The target is an ECF subfamily RNA polymerase sigma-70 factor from Demequina, or possibly one domain of it.

Target sequence: MTLGPAFDSVLTAARSGEEWAWTALYLDLAGPVRGYLAGRGSPEPEDEASETFLHVARGIGRFTGTERDFRAWVFSIAHRRMVDAHRRARVRPVAAAGSSDEVSASELAPSAEQQVLLRYGLEGARELLAGLSEDQRQILLLRVVGELSVRETAAVIGKSESAVKVAQHRAIQALRRAAQRQHSRPGGPV

Starting minibinder sequence: MSEEEKTREEDKKYLKAYRKIKAKLEAFLKKHEKEEGFTPKQINALKFIIGILKKLIKELENQL

Structure prediction before any mutation:
């Protein structure tokens, strides 16, 4: 979903502190941001999405650009938060996990069909995504869930466009092989 | 070959690869959809990957 022709007026109102404008920005991007965070392994995607938008609020006065630039900027913040979270997890391993809050997050979808597919797809693919390298996972999620271009994705993660294309292709191949292994026994045709 | 031609040829190779992978996964899903024992998780994982490929293919088709 996009705000389209309304984006410039919404951005101006948000900078002025108007709550309706912040609500519009949040409803537009919160679903995709939660999907990205969940795909990156956040145990609390809704809380991390809220933190992402708090950082957006702190920086929106200095933001310039198109709606596409704004989307990429929001995802760059979410990306940085997951990079930092992964660094902390390597130092402090998670001891136990409760996952009872996933149902409430699903009620914020732009459409019921889109939310159901996103929820089941991400949940059903979690083990597959865990088998990817960090670069492969973050690139795939930014490209598909974030809807960022190759160029925008390259800028967010600090790699070349060619590196993004290669990693994306390798991620797709790895996902295909893993999904077929989950269903097929070893030695079966693929 | 110019840089633009190299990029276009590279993208054609990715488009061909993604179409082939998508077709294989769709055939696999269709073959096994009617078999009892498929879990919703397994079906959703295949549909998720197919959905990714549809999006990537559409984007490359628009560029070429």

All structures and binding effects described here are computed, so experiments could tell a different story.

The first mutant, I49L+L56F, changes two residues in the binder's second helix. Neither Ile49 nor Leu56 has known partners, because the starting design cannot be placed reliably on the target. Predicted affinity increases greatly, and this mutant becomes the working design. Leu49 now rests against the target's Leu175 and Arg176, while Phe56 sits among its Leu140, Arg143, Val144, Gln168 and Ile172. Covering these largely nonpolar surfaces probably anchors the helix, though the gain cannot be assigned to either mutation alone.

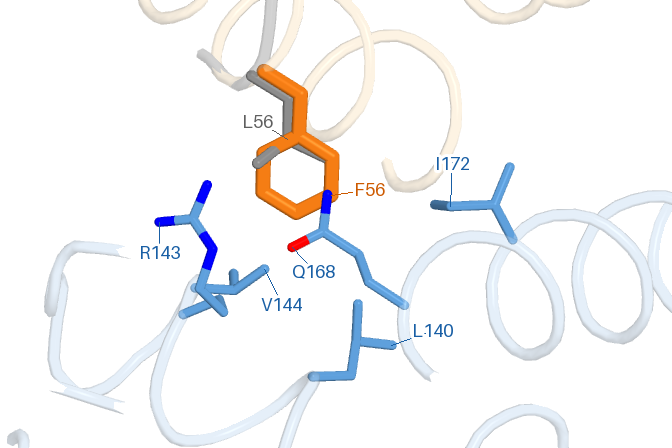
L56F, with the old side chain in gray, the new one in orange, and the target's Leu140, Arg143, Val144, Gln168 and Ile172 in blue. Each close-up shows one of several predicted models, with close polar atoms joined by dashes; the text counts only contacts that most of the models share.

K41A+K55L removes two positive charges from the second helix. Lys41 only grazes the target's Gly124, and Lys55 its Val144 and Glu147. The result is a large decrease in predicted affinity. The binder shifts: Ala41 has no lasting partner, Leu55 brushes the target's Glu113, Leu117 and Val144, and binder Leu46 leaves target Ala179. The lysines may help orient the helix by attracting nearby acidic residues.

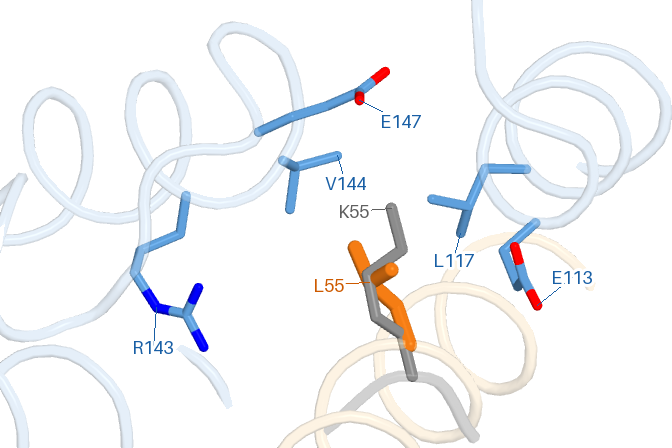
L55 of the K55L mutation, shown with the target's Glu113, Leu117, Arg143, Val144 and Glu147.

I21L+F48L alters one residue in each helix. Ile21, in the first, lies against the target's Ile172 and Arg176, and Phe48 against its Leu122 and Ala125. Predicted affinity decreases. Each leucine keeps just one partner, target Arg176 for Leu21 and target Ala125 for Leu48. Binder Gln42 gains packing with target Gln182, but binder Leu46 loses Ala179. Thinner hydrophobic contact is a plausible cause, at either site or both.

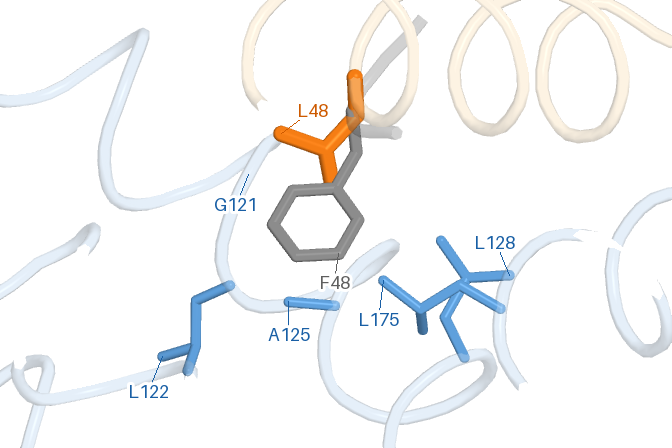
F48L beside the target's Gly121, Leu122, Ala125, Leu128 and Leu175.

F56W enlarges the binder ring that sits among the target's Leu140, Arg143, Val144, Gln168 and Ile172. Predicted affinity is essentially unchanged, so Phe56 stays. Tryptophan keeps all these partners except Val144, and binder Gln42 settles against target Gln182. The site seems to accept a larger, mostly nonpolar ring without rewarding it.

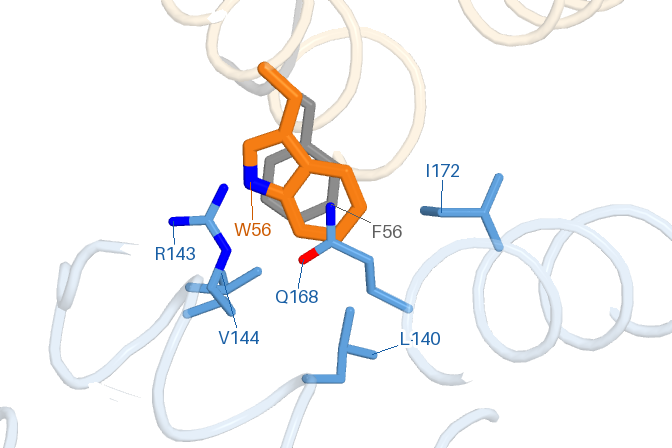
F56W among the target's Leu140, Arg143, Val144, Gln168 and Ile172.

In Q42D+I52M, both mutations fall in the second helix, where Gln42 hydrogen-bonds to the backbone of target Gln182 and Ile52 leans on target Val144. Here predicted affinity decreases sharply. Asp42 loses the hydrogen bond and merely skims the target's His183. Met52 reaches both Leu140 and Val144 on the target, but binder Leu49 loses target Arg176. Aspartate is shorter than glutamine and cannot ordinarily donate a hydrogen bond, which may matter, although the methionine could also be responsible.

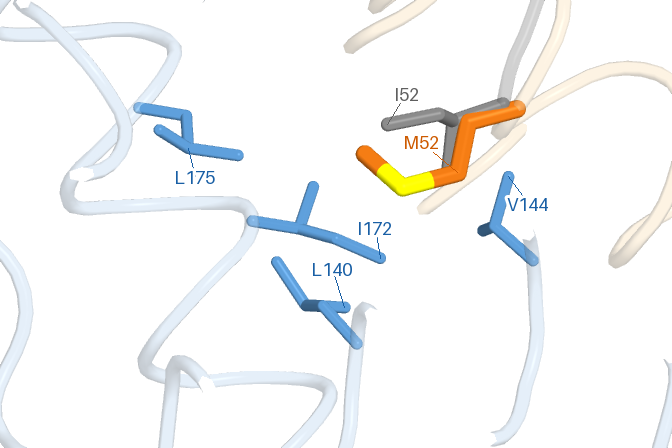
I52M near the target's Leu140, Val144, Ile172 and Leu175.

F56Y adds a hydroxyl to the binder's Phe56, whose neighbors include the target's nonpolar Leu140, Val144 and Ile172. A large decrease in predicted affinity follows. Tyr56 retains the target's Arg143, Gln168 and Ile172 but loses Leu140 and Val144. Elsewhere, binder Gln42 gains packing with target Gln182, while the salt bridge from binder Glu10 to target Lys165 breaks. Since the bulkier tryptophan is tolerated, the likely problem is the cost of burying a hydroxyl at the ring's tip.

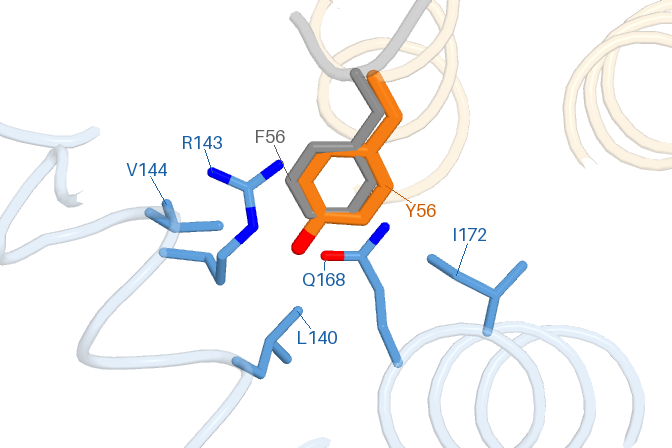
F56Y with the target's Leu140, Arg143, Val144, Gln168 and Ile172.

Y18I+F38T replaces two aromatic residues of the binder. Tyr18, in the first helix, hydrogen-bonds to target Gln168, and Phe38, in the loop between the helices, lies against target His183. Predicted affinity decreases steeply. The mutant has no dependable docked position, so its contacts cannot be read. Isoleucine cannot supply the hydrogen bond and threonine offers far less surface than phenylalanine, so two separate attachment points may be weakened at once.

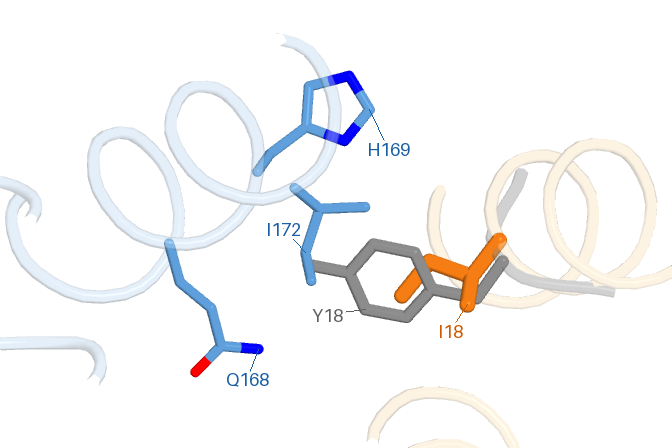
Y18I, laid onto the earlier design's pose, with the target's Gln168, His169 and Ile172.

F48K puts a charge in place of the binder ring that covers the target's Leu122 and Ala125. With this single mutation, predicted affinity decreases. Lys48 touches target Gly121 instead, and binder Lys41 picks up target Glu123. A long, charged side chain apparently gives up the ring's hydrophobic contacts without gaining enough in return.

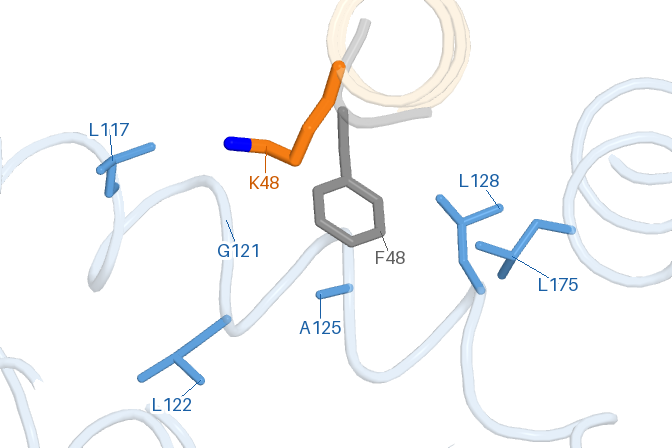
F48K near the target's Leu117, Gly121, Leu122, Ala125, Leu128 and Leu175.

E59D shortens the acidic residue in the second helix that forms a salt bridge with target Arg143. The mutation decreases predicted affinity. Asp59 still makes the bridge, while binder Ile52 gains target Leu140 and binder Leu46 loses target Ala179. These contacts offer no clear explanation. The shorter reach may tug the helix out of position, and aspartate is also less favorable in helices than glutamate.

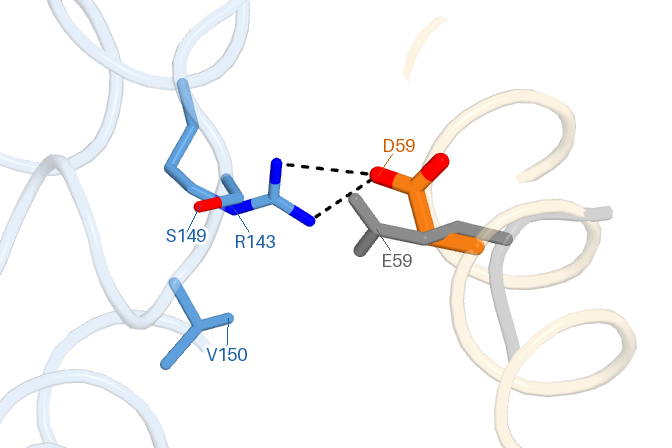
E59D beside the target's Arg143, Ser149 and Val150.

F38I+L49K changes the loop residue that touches target His183 and the second-helix leucine that touches target Leu175 and Arg176. Predicted affinity decreases substantially. Ile38 finds no stable partner, and Lys49 keeps only Leu175. The binder's Leu46 also loses target Ala179, and its Lys24 ends up close to target Arg176, which carries the same charge. Lost loop packing and extra positive charge near that arginine could both contribute.

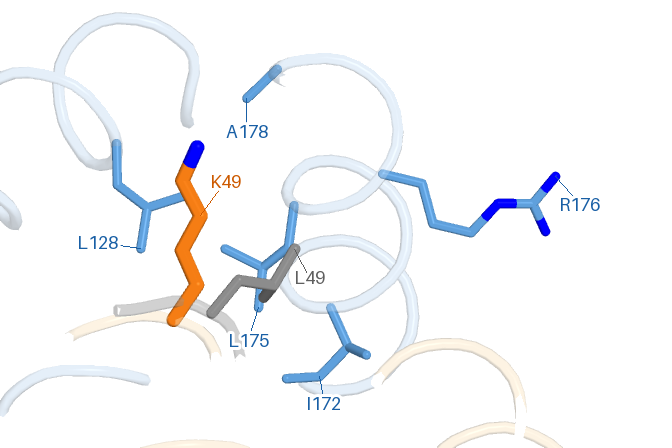
L49K with the target's Leu128, Ile172, Leu175, Arg176 and Ala178.

F28L trims a first-helix residue that rests on target His183. Predicted affinity increases, and the mutation joins I49L and L56F in the working design. Leu28 still touches His183, and binder Leu46 loses its packing against target Ala179, so the contacts do not account for the gain. Leucine may simply fit this space better or stabilize the helix.

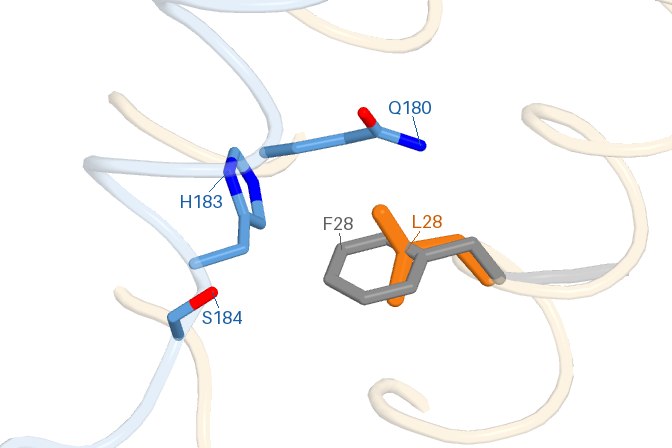
F28L next to the target's Gln180, His183 and Ser184.

Y18Q+F48E makes two aromatic positions of the binder polar. Tyr18 hydrogen-bonds to target Gln168 and lies against target His169 and Ile172, while Phe48 covers target Leu122 and Ala125. The decrease in predicted affinity is large. No trustworthy binding arrangement emerges. Glutamine can form hydrogen bonds but lacks tyrosine's reach and flat surface, and glutamate brings a charge to a nonpolar patch; either could be costly.

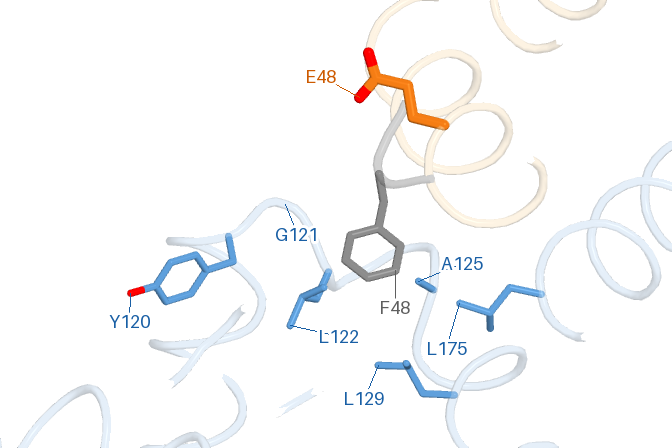
F48E, superimposed on the earlier design's pose, with the target's Tyr120, Gly121, Leu122, Ala125, Leu129 and Leu175.

L46A+L53M changes two leucines in the second helix. Leu46 now makes only glancing contact with target Ala179, and Leu53 sits against target Ile172. For this mutant, predicted affinity decreases. Ala46 has no persistent target contact, whereas Met53 keeps Ile172. The binder's Lys24 and Lys55 come close to the target's Arg176 and Arg143, respectively. Altered packing may be exposing the binder to these charge repulsions.

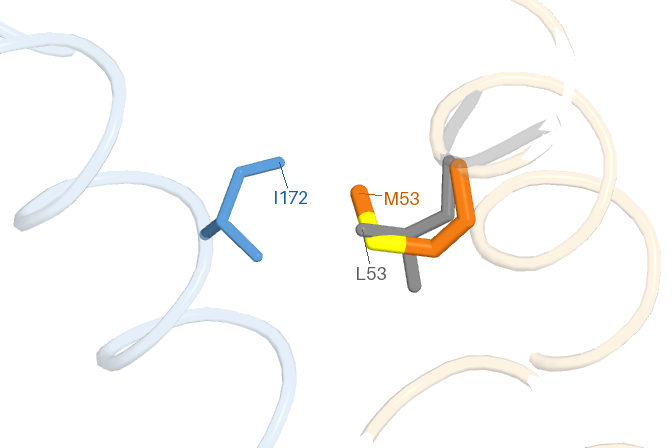
L53M beside the target's Ile172.

K55H replaces the second-helix lysine that lightly touches the target's Arg143, Val144 and Glu147. Predicted affinity decreases relative to the working design. His55 skims only Arg143, while binder Lys41 gains contact with target Glu127. Histidine is shorter and mostly uncharged, so it may forfeit a loose attraction to Glu147, which would also fit the earlier result with K41A+K55L.

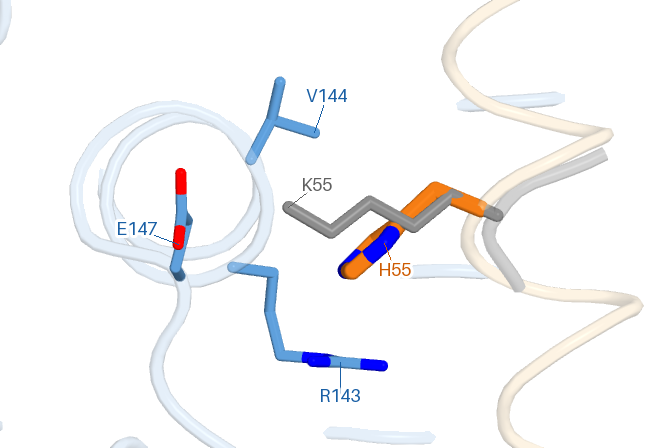
K55H near the target's Arg143, Val144 and Glu147.

T7V+L53F changes Thr7, which just reaches target Lys165 from the first helix, and Leu53, which meets target Ile172 from the second. Together they decrease predicted affinity by a wide margin. The binder's placement becomes too uncertain to assign contacts. A rigid ring at position 53 may crowd the interface or the binder's own core, though an effect of Val7 cannot be excluded.

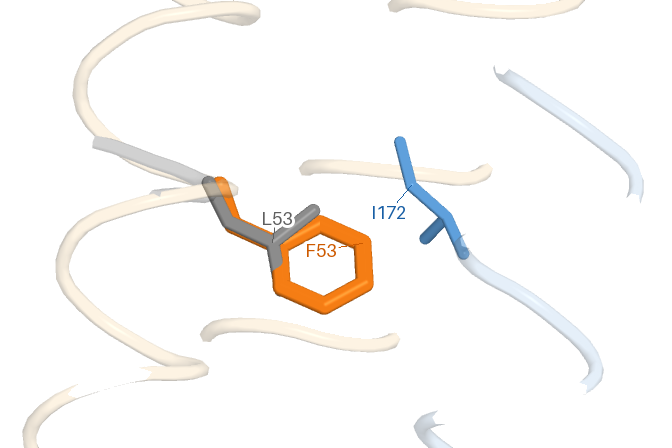
L53F with the target's Ile172.

K24E+F48S reverses a charge in the first helix and removes a ring from the second. Lys24 has no regular target partner, and Phe48 lies over the target's Leu122 and Ala125. Predicted affinity increases, and both mutations enter the working design. Glu24 forms a salt bridge with target Arg176. Ser48 hydrogen-bonds to the backbone of target Gly121 and Gly124 and nestles against Gly124 and Ala125. In addition, binder Lys41 meets target Glu127 and binder Ile52 reaches target Leu122. Glutamate probably turns a potential repulsion into an attraction, while serine may fit close to the backbone where longer side chains cannot. Neither is tested alone, so their shares are unknown.

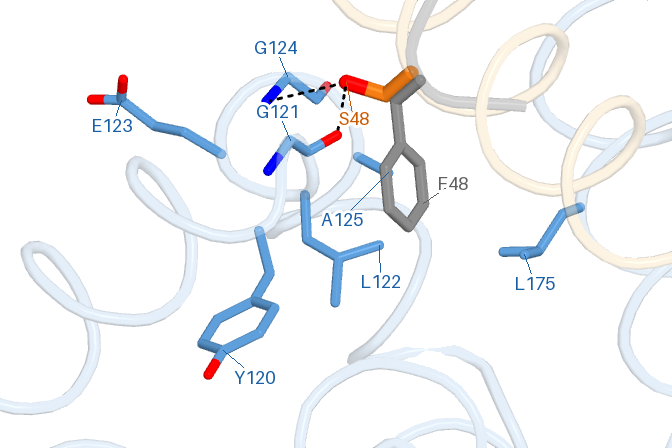
F48S with the target's Tyr120, Gly121, Leu122, Glu123, Gly124, Ala125 and Leu175.

The best design overall carries K24E+F28L+F48S+I49L+L56F. Its predicted affinity is far higher than that of the start, and its interface is modelled with confidence.

Final sequence: MSEEEKTREEDKKYLKAYRKIKAELEALLKKHEKEEGFTPKQINALKSLIGILKKFIKELENQL

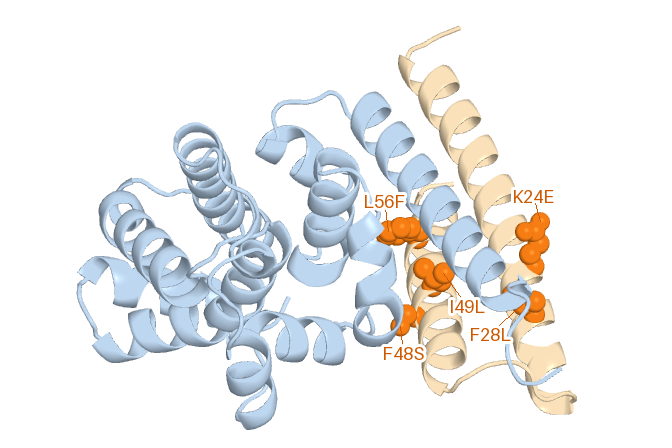
The whole final complex, with the target in pale blue, the binder in pale orange, and side chains that differ from the start as orange spheres.

For this target, the predictions favor a hydrophobic stripe along the binder's second helix. Leu49 meets target Leu175, Ile52 meets target Leu122 and Val144, and Leu53 meets target Ile172. Position 56 suits a nonpolar ring, phenylalanine or tryptophan, beside target Leu140. From the first helix, Tyr14, Tyr18 and Ile21 cover the target's surface from Lys165 to Arg176, with Tyr18 hydrogen-bonding to target Gln168. The binder's Leu28 and Phe38 both rest on target His183.

Around this core, the modelled interface pairs opposite charges: binder Glu10 and Asp11 with target Lys165, binder Glu24 with target Arg176, binder Glu59 with target Arg143, and binder Lys41 with target Glu127. Binder Gln42 and Ser48 bond to the target's backbone, with serine supported only in combination with Glu24.

The predictions argue against tyrosine at binder position 56, lysine at 48, aspartate at 59 and histidine at 55, each tested singly. On the weaker evidence of paired mutations, they also discourage removing the rings at 18 and 38, adding one at 53, or placing positive charge near the target's Arg176.